A protein surface that mixes charged and nonpolar side chains poses a double problem: a binder must cover the oily patches while replacing the water it strips from polar groups with hydrogen bonds and opposite charges. Here that surface belongs to a STAS/SEC14 domain-containing protein from Hymenobacter, and the binder is a nanobody. Every structure and outcome below comes from computation, not from measurement.

Target sequence: MFFALNSVAAQIEPDFQLIRWEWAGPIVREDFRAAFEKLVTCSTAHGITRWLADISRMPPVGIDEQAWLSEMWMEQFAAAGIQAVAVIEPIALHNQLVVESILADGRRYIRVEIQFFSDIPAALDWLAGSDQQAQQLEARWEQNKAQDKWGGPHPSLPE

Starting nanobody: QVQLVESGGGLVQAGGSLRLSCAASGRTSDDLIMGWFRQAPGKERESVAAISLRTGFTHYADSVKGRFTISRDNSKNTVYLQMNSLKPEDTAVYYCAAQEGIGIFRAGFYDYWGQGTQVTVSS

Predicted structure:
């Protein structure tokens, strides 16, 4: 099961209680906030406990969006029951500092294991618990990309 | 406040083993995350390994994977670092560190630090 919302493409793996998402595209204010809220609501609706968050190519996050993540979004994330997040490191140093800042601000709200990775196979291995399962998850991701299932909002995803 | 007491450091020959312990005391929560950092002279402090006392999730630096094992004893609020196949490059002061609520393997997110224990690996 997958969805695309603006610059976010995501795939839900129910057997692993996992969502993998990537940010690929520009940041437009209302679209940014809607995507981050959708990631939380989809996680709650599907019993997701594990995230692979690929923010490696995310454009620099502005101060208003950084503040919104810290002040509004982090509490929503904390309530979603996420237990582990594998973050693919942002290429931009600015975004590395933004991530550290929002995590520091959210410390009172979240109980989550967060690890940073430079490569997706290692992140999937950590989340799935085996290299074989990690390879299976990567193959499913690549298959959905090849089928052009990232083309736009998918109305079949419940809230 | 959480207090951390390390033990188990010392001098060992290359290829040898050591086991470090760190006991947490004071006002601890159920969601304590404990780990080990190390700092060699003139180098930046770097993460080694960490474990969540609540969930058992672990993290290892690439340089120690397969050689070091972190484990927990929640009845004593204690973590252990079993260091096998030690190399001279493992020589450092090893610090126990702890954080509540977030398991982020960067030094800036650990609120509590031990005094450090010296590990010296001779060639």

Numbering runs sequentially along each chain, without an antibody scheme. Each round edits the working design, the best nanobody so far, and is compared with it.

## Round 1: Phe105→Asp

As far as binding the target goes, Phe105→Asp is predicted to be detrimental. It replaces an aromatic ring with a small acid in CDR3, the third binding loop. Neither version has a reliable modelled position on the target, so contacts cannot explain the loss.

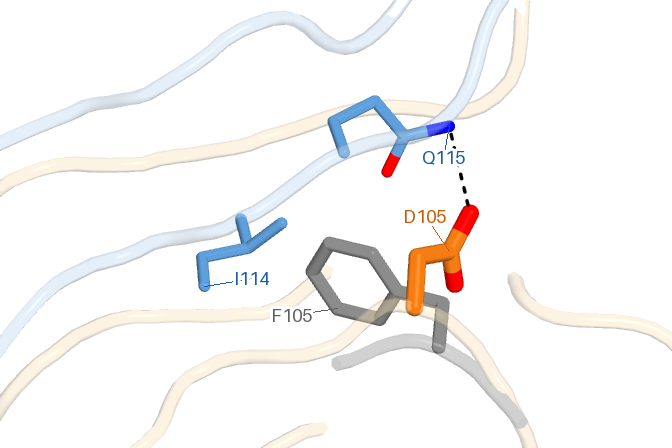
Phe105→Asp, with the old side chain gray, the new one orange, and target Ile114 and Gln115 blue. Each close-up shows one of several predicted models, with close polar atoms joined by dashes; only those that persist from model to model count as bonds in the text.

## Round 2: Ile102→Trp

With Ile102→Trp, the predicted affinity of the binder for the target falls. The indole adds nonpolar bulk to CDR3, but the binding mode remains uncertain, as does the cause of the decline.

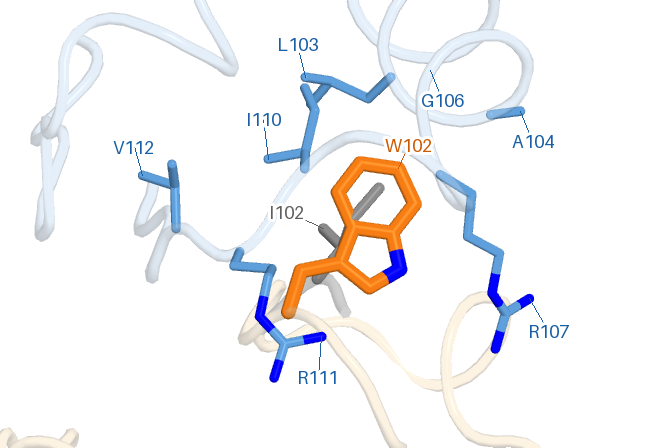
Ile102→Trp near target Leu103, Arg107 and Ile110.

## Round 3: Phe109→His and Asp111→Glu

The expected effect of Phe109→His with Asp111→Glu on affinity is detrimental. CDR3 receives a more polar ring and a longer acid, with no dependable contacts by which to judge either.

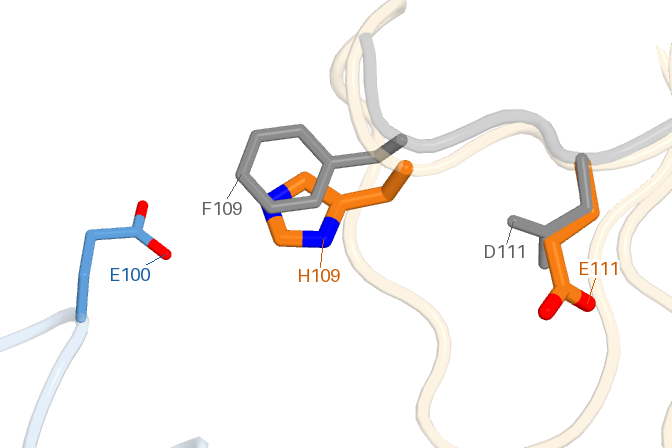
Phe109→His and Asp111→Glu near target Glu100, with the old binder overlaid on the new pose.

## Round 4: Gly103→Gln and Arg106→Lys

For binding, Gly103→Gln with Arg106→Lys is predicted to be detrimental. Replacing glycine restricts the CDR3 backbone, and lysine offers fewer hydrogen bonds than arginine. Either might matter, but the complex is too uncertain to tell.

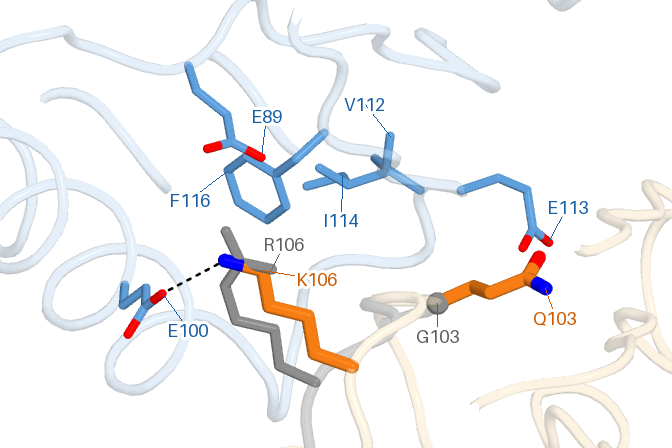
Gly103→Gln and Arg106→Lys near target Glu89, Glu100, Ile114 and Phe116.

## Round 5: Phe109→Gln and Asp111→Trp

With Phe109→Gln and Asp111→Trp, computed affinity drops. CDR3 loses a ring at one position and trades a charge for a ring at another, still without settling on the target.

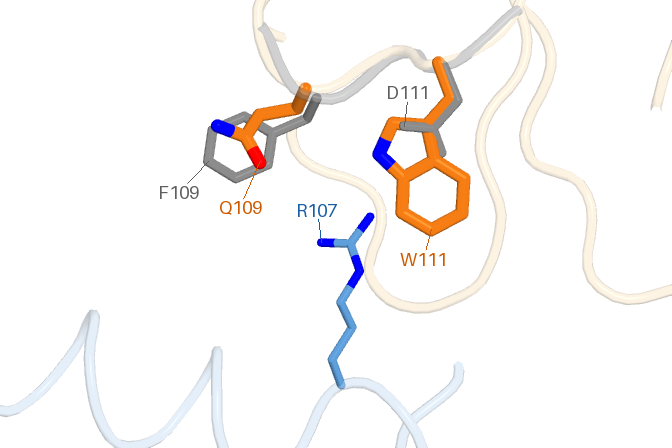
Phe109→Gln and Asp111→Trp near target Arg107, with the old binder overlaid on the new pose.

## Round 6: Asp31→Ile and Ile102→Phe

The predicted effect of Asp31→Ile with Ile102→Phe is detrimental. CDR1 loses an acid and CDR3 gains an aromatic ring, but no clear interface emerges to explain the result.

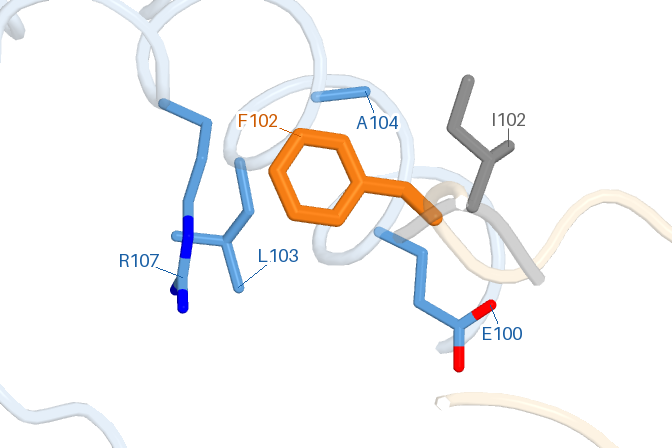
Ile102→Phe near target Leu103, Ala104 and Arg107, with the old binder overlaid on the new pose.

## Round 7: Ser52→Met and Phe57→Tyr

As far as modelled binding goes, Ser52→Met with Phe57→Tyr is detrimental. In CDR2, a small polar residue becomes long and nonpolar, while a ring gains a hydroxyl. Their target partners, if any, are unresolved.

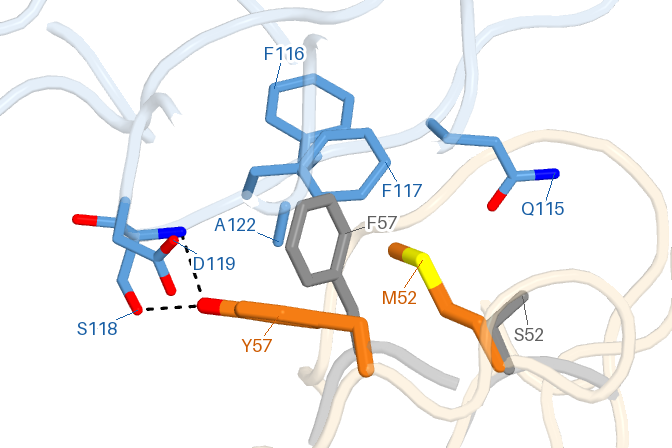
Ser52→Met and Phe57→Tyr near target Gln115, Phe117 and Asp119, with the old binder overlaid on the new pose.

## Round 8: Gly103→Arg

With Gly103→Arg, predicted affinity falls. Both replacements of this CDR3 glycine add bulk, so space or flexibility may matter, though no trustworthy contacts confirm it. The starting nanobody remains the working design.

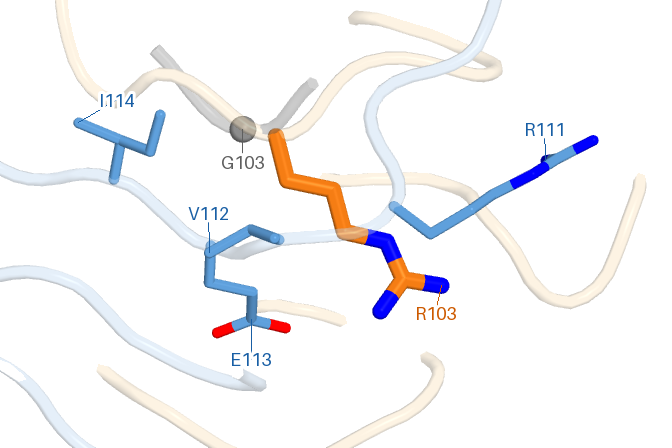
Gly103→Arg beside target Arg111 through Ile114.

## Round 9: Phe109→Trp

The expected effect of Phe109→Trp on affinity is beneficial. The nanobody now takes up a defined position, with Trp109 of CDR3 lying against target Leu103, Ala104 and Arg107 and making a backbone hydrogen bond with that arginine. The broad indole plausibly covers this helical patch better than phenylalanine, or the histidine and glutamine tried in paired edits. Trp109 enters the working design.

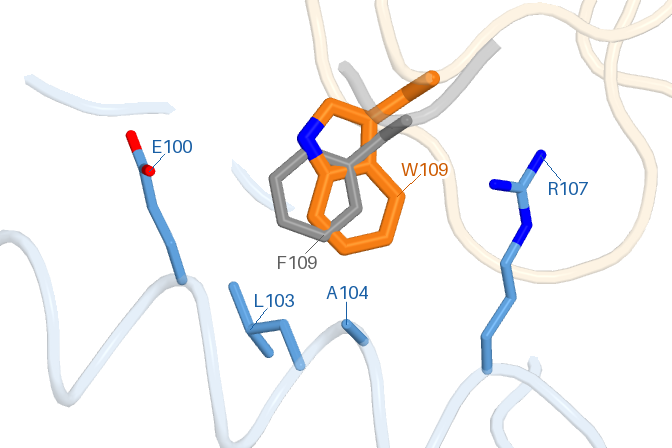
Phe109→Trp near target Leu103, Ala104 and Arg107.

## Round 10: Ser52→Phe and Phe57→Leu

For binding, Ser52→Phe with Phe57→Leu is predicted to be detrimental. In the working design's CDR2, Ser52 hydrogen-bonds to target Glu113, while Phe57 rests against target Arg50, Ala84, Glu113 and Trp126. After the edits, the binding mode is uncertain again. Losing the hydroxyl, crowding its site or shrinking residue 57 could each be responsible.

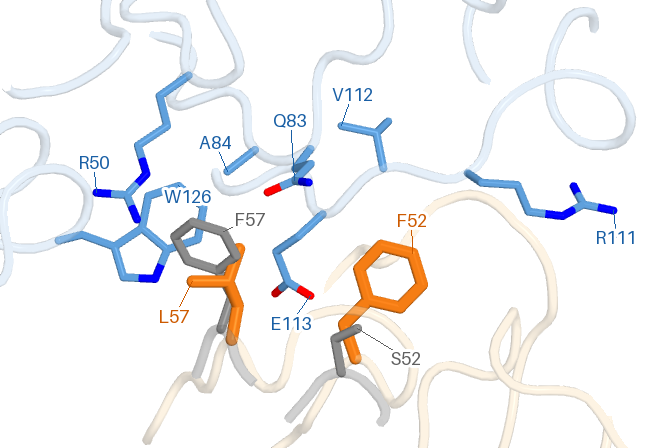
Ser52→Phe and Phe57→Leu near target Arg50, Ala84, Glu113 and Trp126.

## Round 11: Glu100→Asp

With Glu100→Asp, predicted affinity stays about where it was. This CDR3 glutamate has no consistent partner, and the shorter aspartate only grazes target Arg107 and Arg111. Conserving charge at the interface's edge apparently changes little, and the working design keeps glutamate.

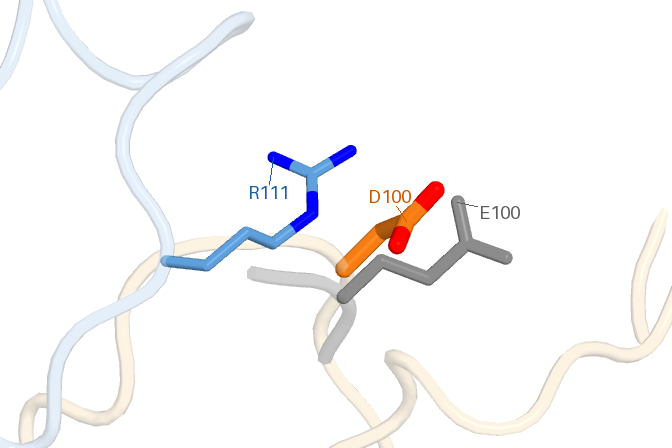
Glu100→Asp near target Arg111.

## Round 12: Tyr110→Trp

No appreciable effect on affinity is expected from Tyr110→Trp. Neither ring at this CDR3 position steadily touches the target. Binder Ile104 loses its contact with target Leu103 at no evident net cost. The edit is not kept.

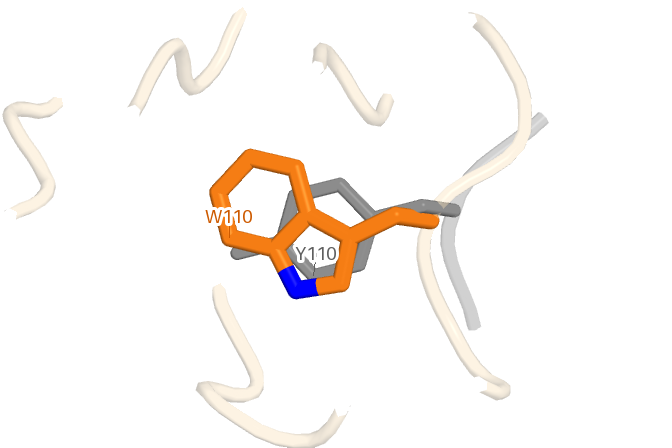
Tyr110→Trp, with no target residue close enough to draw.

## Round 13: Tyr110→Asp

As far as predicted binding goes, Tyr110→Asp is strongly detrimental. The tyrosine has no lasting target contact, yet with aspartate the nanobody can no longer be placed reliably. Since tryptophan is tolerated, an aromatic ring may support the shape of CDR3, although the contacts do not show this.

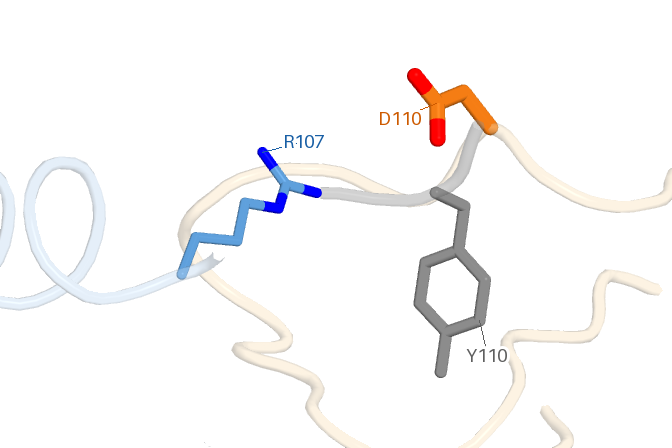
Tyr110→Asp near target Arg107.

## Round 14: Phe57→Lys and Phe105→Arg

With Phe57→Lys and Phe105→Arg, computed affinity falls. Binder Phe57 covers the patch around target Ala84 and Trp126, and binder Phe105 lies against target Gln115. With both rings replaced by flexible cations, the defined binding mode disappears. Lost packing is a plausible cause, but the two edits cannot be separated.

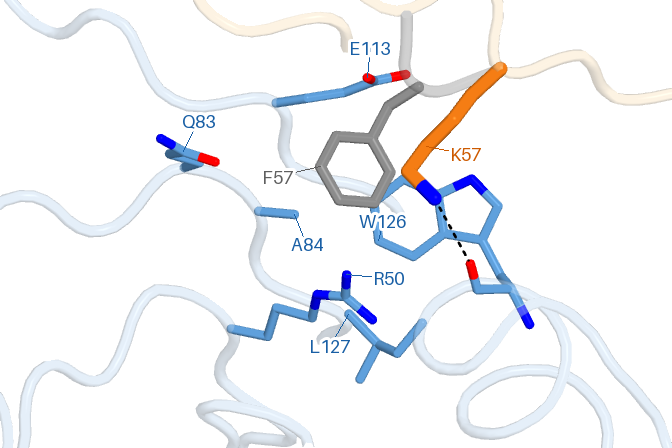
Phe57→Lys near target Arg50, Ala84, Glu113 and Trp126.

## Round 15: Thr55→Asn

The predicted effect of Thr55→Asn on affinity is strongly beneficial. Threonine in CDR2 only brushes target Glu113, whereas asparagine hydrogen-bonds to it. The amide donor extends one bond farther than threonine's hydroxyl, probably enough to reach the carboxylate. Asn55 joins Trp109 in the working design.

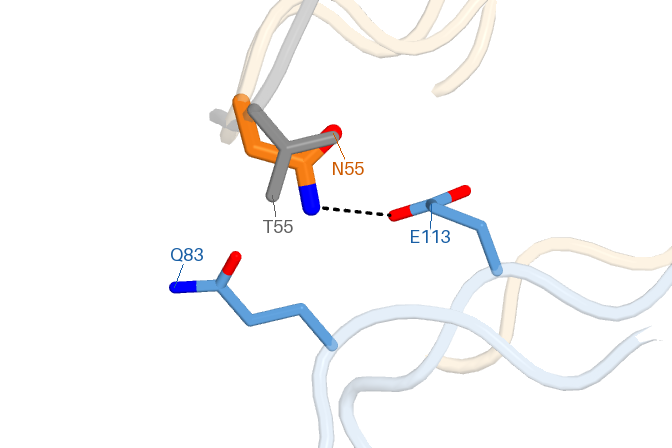
Thr55→Asn near target Gln83 and Glu113.

## Round 16: Ile33→Tyr and Gly101→Met

For binding, Ile33→Tyr with Gly101→Met is predicted to be beneficial. In CDR1, isoleucine scarcely reaches target Glu113, while tyrosine lies against it and hydrogen-bonds to target Gln115. In CDR3, glycine skims target Ile110 and Arg111, while methionine nestles against target Arg108, Tyr109 and Arg111.

Other binder residues adjust. Gly103 and Phe105 gain backbone hydrogen bonds to target Gln115, although Phe105 stops packing there. His59 loses its hydrogen bond to that glutamine but meets target Phe117, and binder Ile104 leaves target Leu103. The larger side chains probably fill gaps, but neither can be credited alone. Both are carried forward.

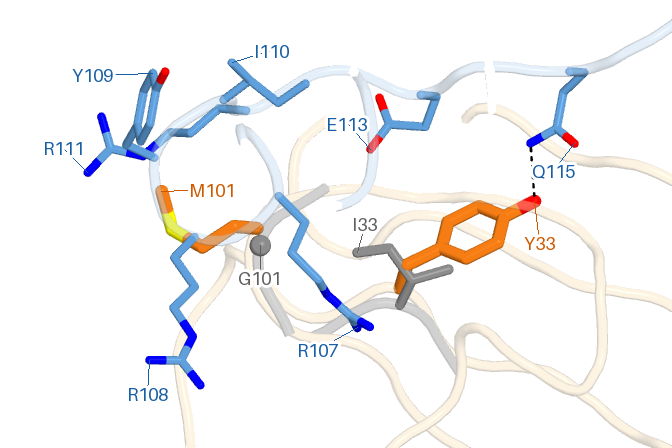
Ile33→Tyr and Gly101→Met near target Arg108, Tyr109, Arg111, Glu113 and Gln115.

## Round 17: Ser52→Gly and Asp111→Gln

With Ser52→Gly and Asp111→Gln, predicted affinity falls sharply. Glycine in CDR2 makes a backbone hydrogen bond to target Glu113 but lacks serine's hydroxyl and packing. In CDR3, aspartate's salt bridge with target Arg107 gives way to a glancing contact from neutral glutamine. Either loss, or both, could account for the drop.

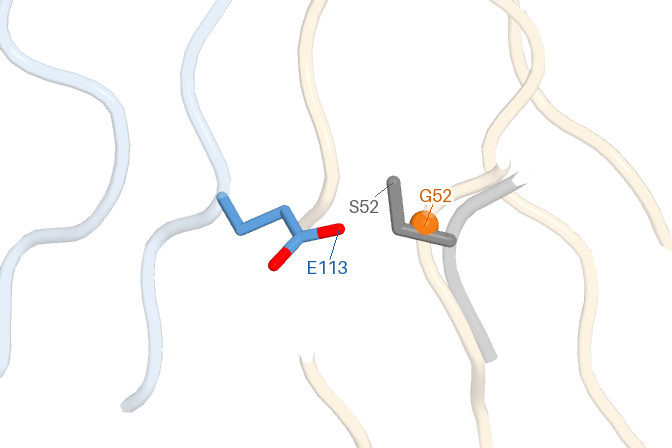
Ser52→Gly near target Glu113.

## Round 18: Ser29→Phe and Glu100→Asp

The expected effect of Ser29→Phe with Glu100→Asp on affinity is detrimental. Position 29 in CDR1 has no stable target contact in either form, and the shortened CDR3 acid loses a faint one with target Arg107. Binder Ile102 also loses its backbone hydrogen bond with target Ile110 and its packing against target Ile114, suggesting a shift in CDR3. Glu100→Asp alone is neutral in round 11, but in a different working design, so the blame remains unassigned.

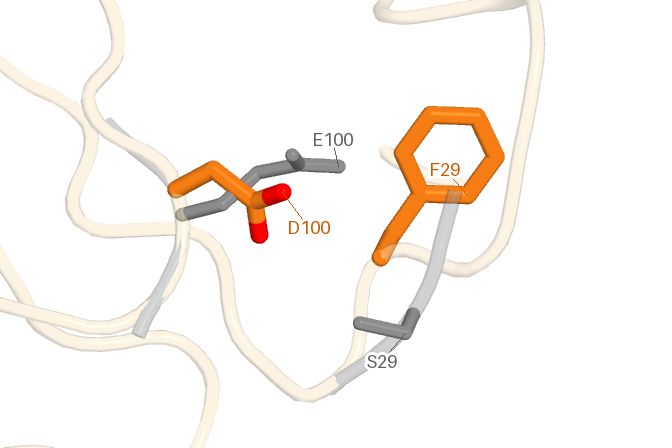
Ser29→Phe and Glu100→Asp, with no target residue close enough to draw.

## What the predictions favor

The best design carries Ile33→Tyr, Thr55→Asn, Gly101→Met and Phe109→Trp. Its predicted binding is far better than that of the starting nanobody, and its interface is modelled with moderate confidence.

Final sequence: QVQLVESGGGLVQAGGSLRLSCAASGRTSDDLYMGWFRQAPGKERESVAAISLRNGFTHYADSVKGRFTISRDNSKNTVYLQMNSLKPEDTAVYYCAAQEMIGIFRAGWYDYWGQGTQVTVSS

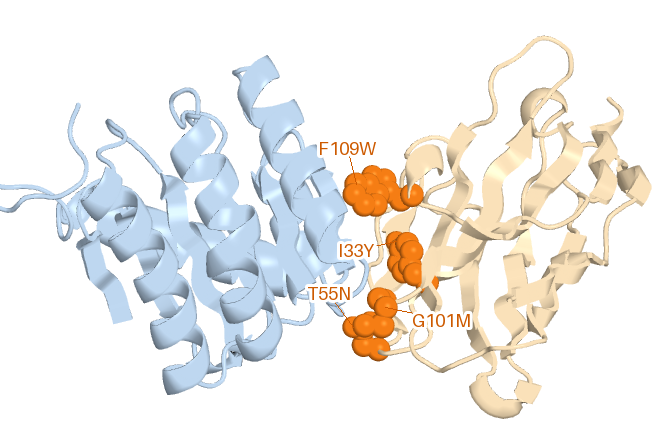
The final complex, with the target pale blue, the binder pale orange and side chains that differ from the start as orange spheres.

The predictions favor hydrogen-bond donors around target Glu113: binder Ser52 and Asn55, supported by a salt bridge from Arg54, with Tyr33 alongside reaching target Gln115. They also favor backbone pairing, which joins binder Ile102 and Gly103 to target Ile110, Val112 and Ile114.

Large, mostly nonpolar side chains supply the packing: binder Trp109 on the helix bearing target Leu103 and Ala104, binder Met101 on the adjoining loop, and binder Phe57 on target Ala84 and Trp126. Opposite charges complete the interface, pairing binder Asp31 with target Arg111, binder Asp111 with target Arg107, and binder Arg106 with target Glu89 and Glu100.

In the binder, the predictions argue against aromatic bulk at 102 and long side chains at 103, though these are tested only in the starting design. Paired edits caution against replacing Ser52, Phe57 or Asp111. Aspartate is disfavored at 105 and especially at 110, where an aromatic ring appears to matter even without steady contact with the target.